# Fitting a nanobody to the strands of a heat-shock protein

A surface built from beta strands poses a mixed chemical problem. Nonpolar side chains lie beside charged groups and exposed backbone, so a binder has to cover the former without depriving the latter of hydrogen-bond partners. Here the surface belonged to a heat-shock protein from Candidatus Aerophobetes, and the binder was a nanobody. Nothing was measured: every structure and outcome was computed.

Target sequence: MAKKKDKVMVFPTVCAYHDEKDENLIIEVELPGVKKKDLKLEMTDEGFCASGERADSIYQACYSFLHEITLDEAKAKFDSGLLTITVPFQKPAKPKEIIIE

Starting nanobody: QVQLQESGGGLVQAGGSLRLSCAASGYTRHIRAMAWYRQAPGKEREFVAAINTLGTALYADSVKGRFTISRDNAKNTVYLQMNSLKPEDTAVYYCAAFDFAGFRRTTYWGQGTQVTVSS

In silico complex, binder last:
Amino acid sequence: MAKKKDKVMVFPTVCAYHDEKDENLIIEVELPGVKKKDLKLEMTDEGFCASGERADSIYQACYSFLHEITLDEAKAKFDSGLLTITVPFQKPAKPKEIIIE
Amino acid sequence: QVQLQESGGGLVQAGGSLRLSCAASGYTRHIRAMAWYRQAPGKEREFVAAINTLGTALYADSVKGRFTISRDNAKNTVYLQMNSLKPEDTAVYYCAAFDFAGFRRTTYWGQGTQVTVSS
């Protein structure tokens, strides 16, 4: 049998930043050569993982949120090998007075 | 910070089965994926299978259909069920855990467990 090379798992480039109004976390994942149909994105309130397969590589990108976010309002767009995730920040909890006994 | 404890390696006849386990302990809050790699003598370490905390499993082509990776959600433990084993599967199998603090990745490795498949 001719030599076969298995696909390698690769961790793609991920950038994260706040939008202009500091209302959203914007995450960009570079996934060159991945087709939308082969892309999987799953998210919780703690983080996300995106994975995608191409001919010679398996991409795995994960991220742990460093701030409280609003999961139900998260959106994702994939275009020309760039996955863009927009995740709104959660409003802060109201302060409480702590009784000292 | 993270320690990996591997088990389940051994000697098995071709066509047989073996189940590897890897438990992660320590500060595991940011572990988002775990994986198995293997290294045969004289060869480079190669990817075998990975699973993320959301249950997505990824496999090297050479093991698809024969190996199954799974995860115990409660214990940060990953398993590799290896069926229809071949002599070519003989290697030291290494567990890896991938910690993602934001986008920064740290990889932790286990010490490896020997799998030997005899003819």
């Amino acid at each position: 049998m001719a030599k076969k090379k298995d696909k390698v798992m690769v961790f793609p480039t991920v950038c994260a930043y706040h939008d202009e109004k500091d209302e959203n976390l914007i995450i960009e994942v570079e996934l060159p050569g991945v087709k939308k149909k082969d892309l999987k994105l799953e998210m919780t309130d703690e983080g996300f993982c995106a994975s995608g397969e191409r001919a010679d590589s398996i991409y795995q990108a994960c991220y742990s949120f460093l701030h409280e976010i609003t999961l139900d309002e998260a959106k994702a767009k994939f275009d020309s090998g760039l996955l863009t995730i927009t995740v709104p920040f959660q409003k802060p909890a109201k302060p409480k007075e702590i009784i000292i006994e | 910070q993270v320690q990996l404890q591997e088990s389940g390696g051994g000697l098995v006849q071709a066509g047989g089965s073996l189940r590897l386990s890897c438990a992660a302990s320590g500060y595991t809050r940011h572990i988002r994926a775990m994986a198995w790699y293997r290294q045969a003598p004289g060869k480079e370490r190669e990817f075998v299978a990975a699973i993320n905390t959301l249950g997505t499993a990824l496999y090297a082509d050479s093991v698809k259909g024969r190996f199954t990776i799974s995860r115990d959600n409660a214990k940060n433990t990953v398993y590799l069920q290896m069926n229809s084993l071949k002599p070519e599967d003989t290697a030291v199998y290494y567990c890896a855990a991938f910690d993602f603090a934001g986008f920064r990745r740290t990889t932790y490795w286990g010490q490896g467990t020997q799998v030997t498949v005899s003819s």

Each step made one or two swaps in the incumbent, the best design up to that point. Numbering runs sequentially along each chain rather than by an antibody scheme, and residues belong to the binder unless assigned to the target.

## CDR1, CDR3 and the edge of CDR2

Step 1 combined H30N and A33Y in CDR1, and predicted binding was greatly reduced. His30 had rested against target Ser64, while Ala33 only grazed target Gln60. The variant could not be placed reliably, so its contacts were unknown. Tyrosine may have been too bulky at position 33, but the swaps were not separated.

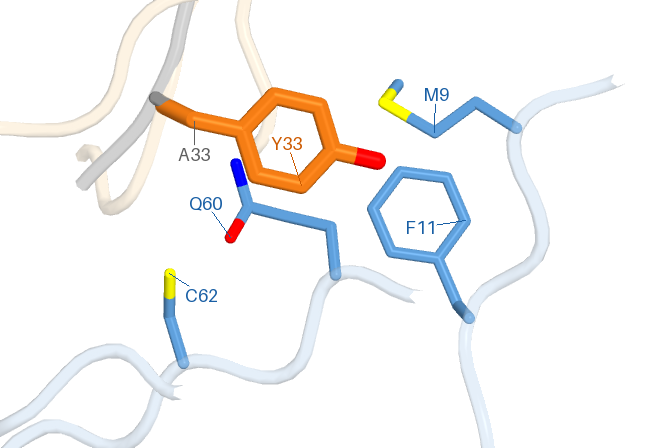
A33Y, overlaid on the earlier pose, with the old side chain gray, the new one orange, and target Met9, Phe11, Gln60 and Cys62 blue. Throughout, dashed lines are the polar contacts of just the one model drawn; the description keeps to bonds found in a majority of the models.

With G102V in step 2, computed binding went down sharply. This CDR3 glycine had lightly touched target Cys62, Tyr63, Ser64 and Leu66. No dependable pose emerged for valine, whose branched side chain may have obstructed a close approach of the loop.

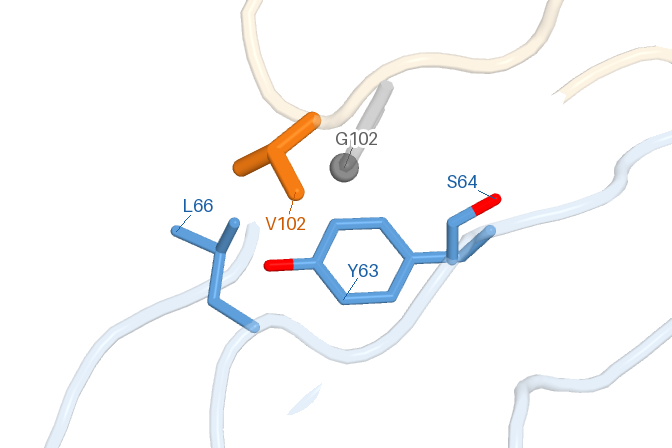
G102V beside target Tyr63, Ser64 and Leu66.

Step 3, Y59F in CDR2, left predicted binding essentially unchanged. Either ring merely brushed target Ile58, suggesting that the hydroxyl contributed little at this edge. The incumbent kept tyrosine.

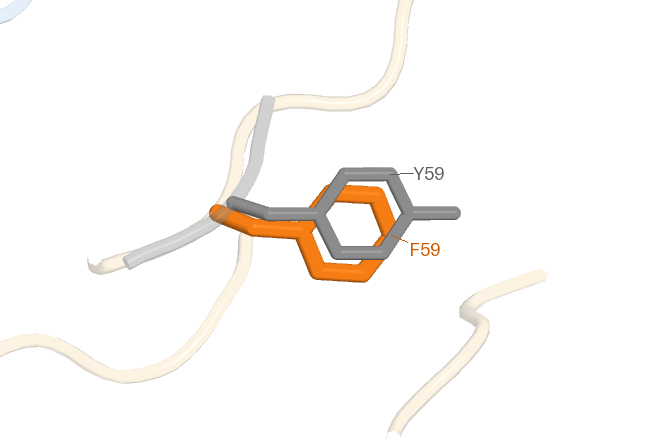
Y59F, with no target residue near enough to be drawn.

R105L, in step 4, was predicted to be very damaging. Arg105 of CDR3 had lain against target Phe11, and the leucine variant had no trustworthy placement. A long, flexible side chain can stretch across an aromatic ring, which the shorter, branched leucine perhaps could not do.

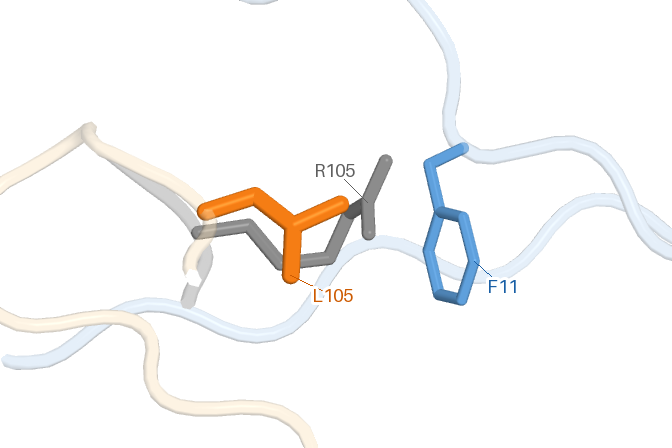
R105L next to target Phe11.

Step 5 paired H30L with F100M, and computed binding fell steeply. His30 had met target Ser64. Phe100 in CDR3 had packed against target Phe11 and Cys62, its backbone hydrogen-bonded to target Ser64. The new pose was too uncertain to interpret, and neither swap could be blamed alone. The starting design remained the incumbent.

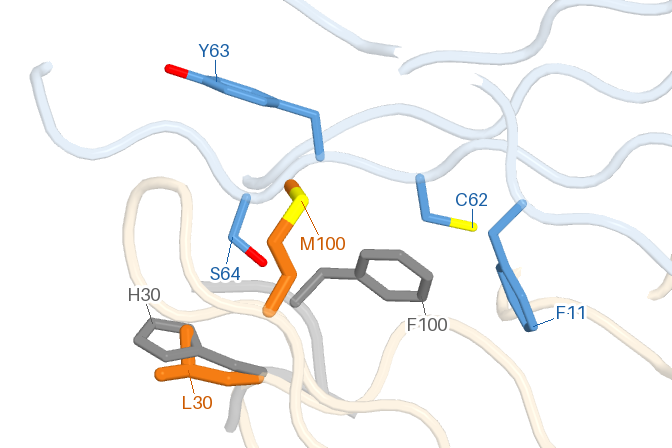
F100M and H30L, overlaid on the earlier pose, with target Phe11, Cys62, Tyr63 and Ser64.

## CDR2 and its neighbours on the strands

Step 6 introduced L54F in CDR2, and predicted binding was greatly improved. Leucine had touched target Glu42 and Cys49. Phenylalanine kept both and extended to target Met43, Thr44 and Phe48, while Leu58 gained contact with target Gly52. A broad, flat ring probably covered these strands more fully than leucine could. This variant became the incumbent.

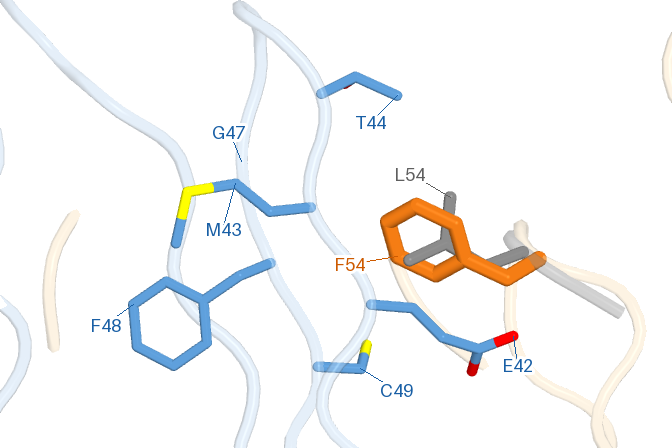
L54F among target Glu42, Met43, Thr44, Gly47, Phe48 and Cys49.

In step 7, F100I reduced predicted binding and was not kept. Isoleucine still met target Cys62 but exchanged target Phe11 for Tyr63. A backbone-to-backbone hydrogen bond with target Ser64 disappeared, as did the contact of His30 with that serine. Replacing a flat ring with a branched chain may have disturbed the seating of the loop.

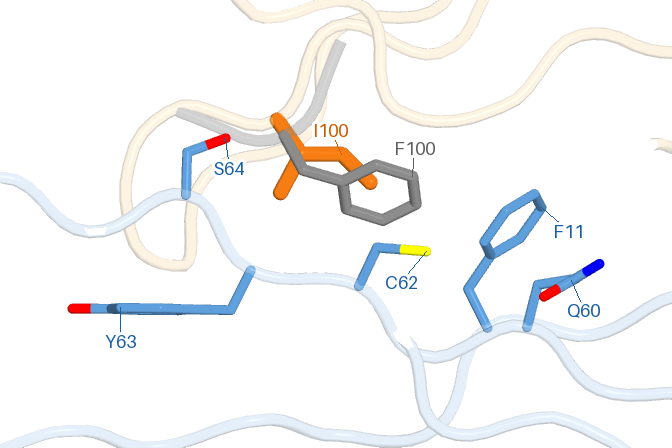
F100I with target Phe11, Gln60, Cys62, Tyr63 and Ser64.

Step 8 joined A33I to L58Y, and computed binding went up. Ile33 reached target Cys62 in addition to Gln60. In CDR2, Leu58 had lain against target Gly52 and Ile58; tyrosine packed against target Ser51, Glu53, Ile58 and Gln60 and hydrogen-bonded to that serine. Framework Asp61 also gained a salt bridge to target Lys7. A ring with a polar tip plausibly suited this partly polar patch, although the credit could not be divided. Both swaps were carried forward.

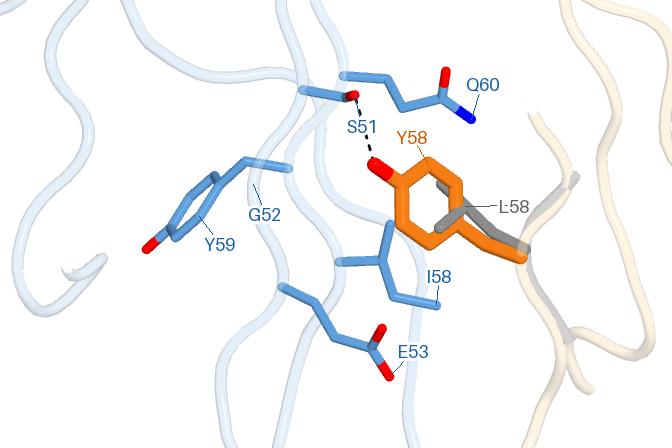
L58Y with target Ser51, Gly52, Glu53, Ile58, Tyr59 and Gln60.

## CDR3 and CDR1 around target Ser64

Step 9 repeated F100I on the new incumbent, and again computed binding went down. Isoleucine retained target Cys62 and a backbone hydrogen bond to target Ser64, but lost target Phe11. Ile33 picked up that ring, while Asn52 lost a hydrogen bond to target Glu42. The preference for phenylalanine thus held in both backgrounds.

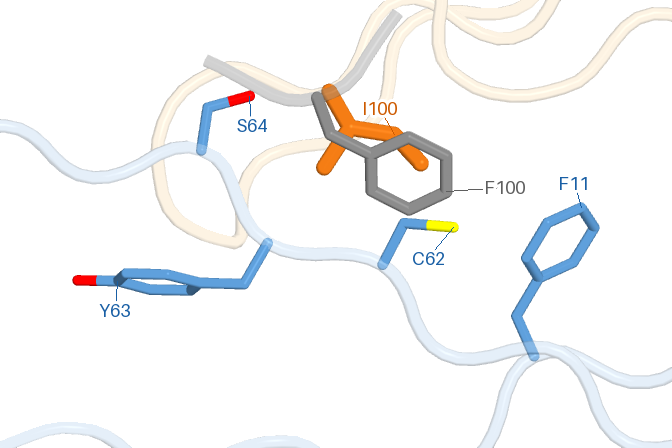
F100I beside target Phe11, Cys62, Tyr63 and Ser64.

G102I, in step 10, was predicted to be severely damaging. Glycine had formed a backbone-to-backbone hydrogen bond with target Ser64. Isoleucine gave this up while touching target Ala16 and Tyr63, and Phe100 slipped off target Cys62. The added side chain probably pushed the two backbones apart, at a cost that new nonpolar contacts did not repay.

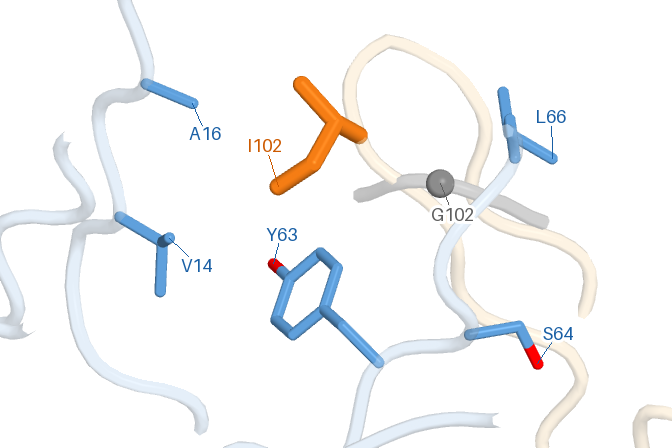
G102I with target Val14, Ala16, Tyr63, Ser64 and Leu66.

Step 11 brought I33Y together with F103Y, and predicted binding was much reduced. Tyr33 added target Phe11 to the contacts of isoleucine. In CDR3, Tyr103 kept target Val14, Ala16 and Tyr63 but lost target Ile27 and Phe48, and elsewhere Ala50 left target Met9. Crowding at position 33 would agree with step 1, though a hydroxyl in the nonpolar surroundings of position 103 could also have been costly.

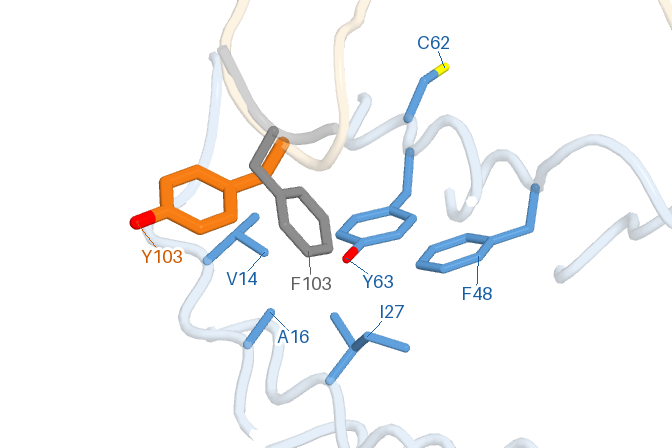
F103Y among target Val14, Ala16, Ile27, Phe48, Cys62 and Tyr63.

After F100H in step 12, computed binding went down. Histidine preserved the packing against target Phe11 and Cys62 and added hydrogen bonds to the target backbone. However, Gly102 lost its bond to target Ser64, and Phe103 left target Tyr63. Burying a polar ring means stripping water from it, so its new bonds may have brought no net gain.

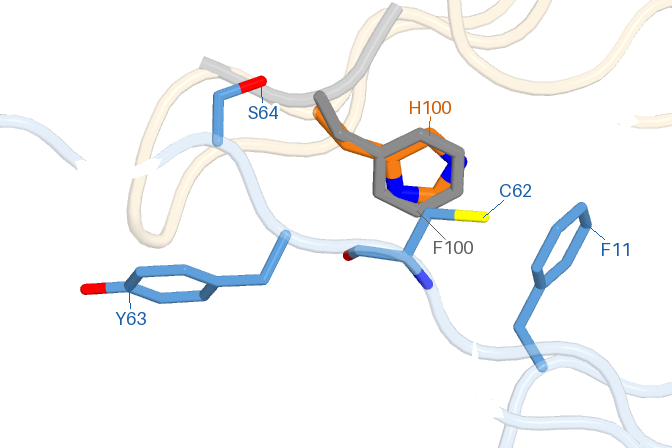
F100H with target Phe11, Cys62, Tyr63 and Ser64.

The pair R32H and R105M in step 13 was predicted to be tolerated. In CDR1, His32 lost arginine's hydrogen bond to the backbone of target Glu46, but kept target Cys62 and Ser64 and added target Cys49. Met105 lay against target Phe11 as arginine had. Set beside step 4, this suggested that an unbranched chain mattered more than charge at position 105. The incumbent was still the design from step 8.

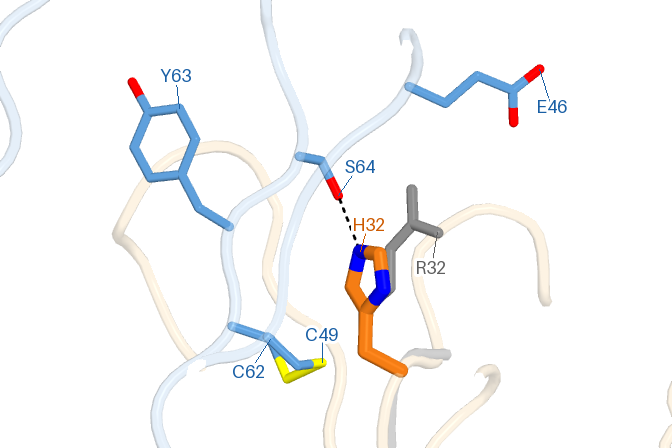
R32H near target Glu46, Cys49, Cys62, Tyr63 and Ser64.

Step 14 made two CDR3 swaps, A101Y and F103S, and predicted binding was improved. Ala101 had lacked a consistent partner, whereas tyrosine reached target Leu66. Ser103 kept target Val14 and Tyr63 but gave up target Ala16, Ile27 and Phe48. Repulsion between Asp61 and target Glu53 also appeared to ease. The new ring may have outweighed the lost packing, or serine may have relaxed the loop; neither swap was tested alone. Both entered the incumbent.

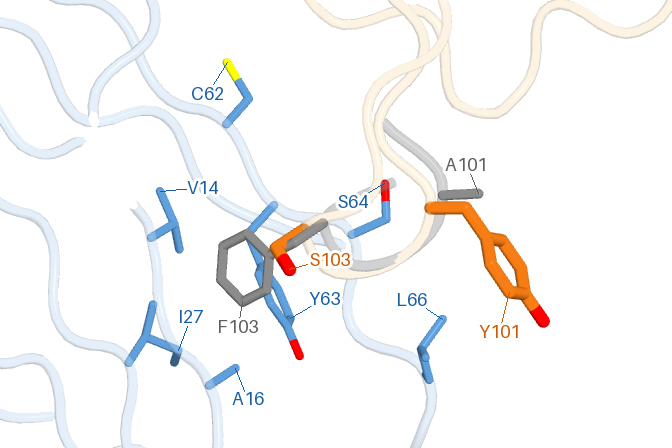
F103S and A101Y with target Val14, Ala16, Ile27, Cys62, Tyr63, Ser64 and Leu66.

With H30Y in step 15, predicted binding was about unchanged. Tyrosine leaned on target Ser64 just as histidine had, so the larger ring found no additional partner. His30 stayed.

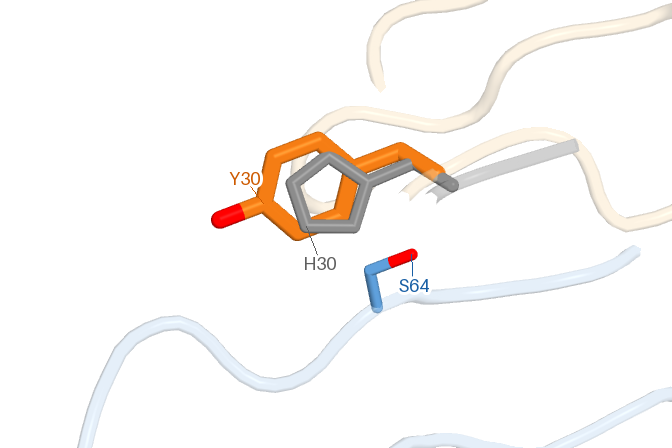
H30Y beside target Ser64.

Step 16 returned to G102V, and computed binding dropped a long way. Valine touched target Ala16, but the backbone hydrogen bond from position 102 to target Ser64 was gone. Phe100 also lost target Cys62, and Phe54 lost target Phe48. Isoleucine had caused the same losses, supporting the inference that this spot had no room for a branched side chain.

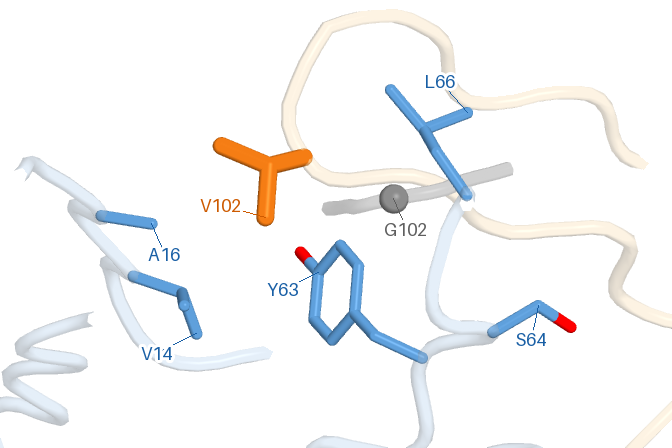
G102V with target Val14, Ala16, Tyr63, Ser64 and Leu66.

## The CDR3 rings and the flanking polar contacts

F98Y and F100Y, combined in step 17, were predicted to be tolerated but were not adopted. Tyr98 preserved the packing against target Met9 and Phe11. Tyr100 held target Cys62 and Ser64 while trading target Phe11 for Tyr63. Isoleucine had made that trade too and fared worse, so ring shape seemed a better explanation at position 100 than any one contact.

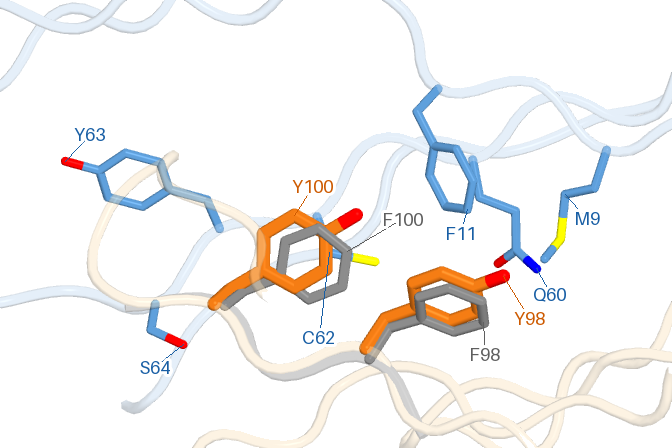
F100Y and F98Y with target Met9, Phe11, Gln60, Cys62, Tyr63 and Ser64.

Step 18 coupled T56H with F100L, and predicted binding was strongly reduced. Thr56 in CDR2 had hydrogen-bonded to target Lys40 and Glu42, whereas histidine engaged only the glutamate. Leu100 kept target Cys62 and Ser64 but lost target Phe11, and Tyr58 left target Glu53. The missing ring, the missing bond to lysine, or both could have been responsible.

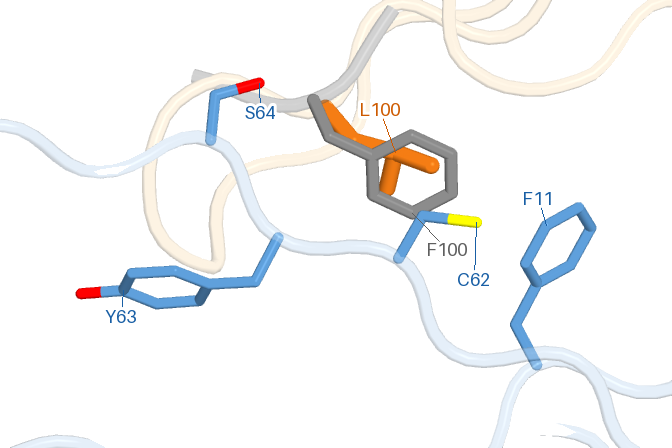
F100L beside target Phe11, Cys62, Tyr63 and Ser64.

In step 19, R32K left computed binding roughly level. Lysine packed against target Cys62 and Ser64 without arginine's hydrogen bonds to target Glu46 and Ser64. As in step 13, the bond to the glutamate's backbone appeared dispensable, perhaps because water could replace it. Arg32 was retained.

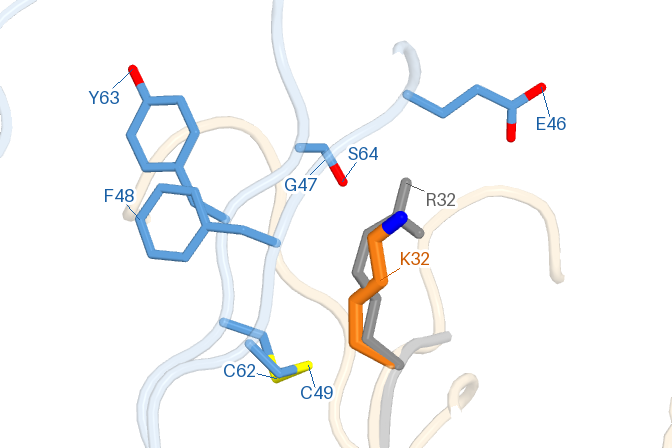
R32K with target Glu46, Gly47, Phe48, Cys49, Cys62, Tyr63 and Ser64.

## The interface as a whole

The best design was the incumbent from step 14. It carried A33I, L54F, L58Y, A101Y and F103S, and its predicted binding was greatly improved over the start, with a confidently modelled interface.

Its sequence: QVQLQESGGGLVQAGGSLRLSCAASGYTRHIRIMAWYRQAPGKEREFVAAINTFGTAYYADSVKGRFTISRDNAKNTVYLQMNSLKPEDTAVYYCAAFDFYGSRRTTYWGQGTQVTVSS

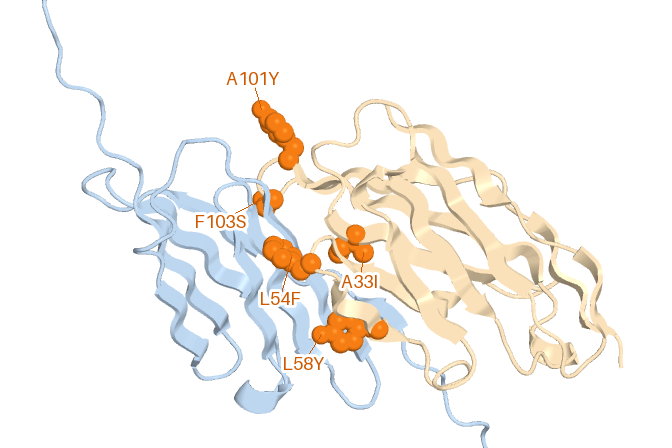
The whole final complex, with the target pale blue, the binder pale orange, and side chains that differ from the start as orange spheres.

The predictions favored broad rings laid across the target's strands. The clearest case was Phe54, which covered target Glu42 to Thr44, Phe48 and Cys49 and gave the only gain traced to a single swap. Ile33 with Tyr58 was favored as a pair, supplying a medium nonpolar side chain by target Cys62 and a hydrogen-bonding ring at target Ser51. So was Tyr101, against target Leu66, with a small serine at position 103.

Along target Cys62 to Ser64, the predictions favored glycine at position 102 for a close backbone approach, and a six-membered aromatic ring at position 100. Target Phe11 was best served by a ring at position 98 and a long, unbranched chain at position 105. Positions 30, 32 and 59 accepted some related side chains with little computed effect.

The swaps to avoid, by these predictions, were valine or isoleucine at 102, isoleucine or histidine at 100, and leucine at 105. Tyrosine at 33 and leucine or methionine at 100 were also suspect, although they were seen only alongside other swaps. Extra contacts did not pay in the models when the backbone bond between Gly102 and target Ser64 was lost.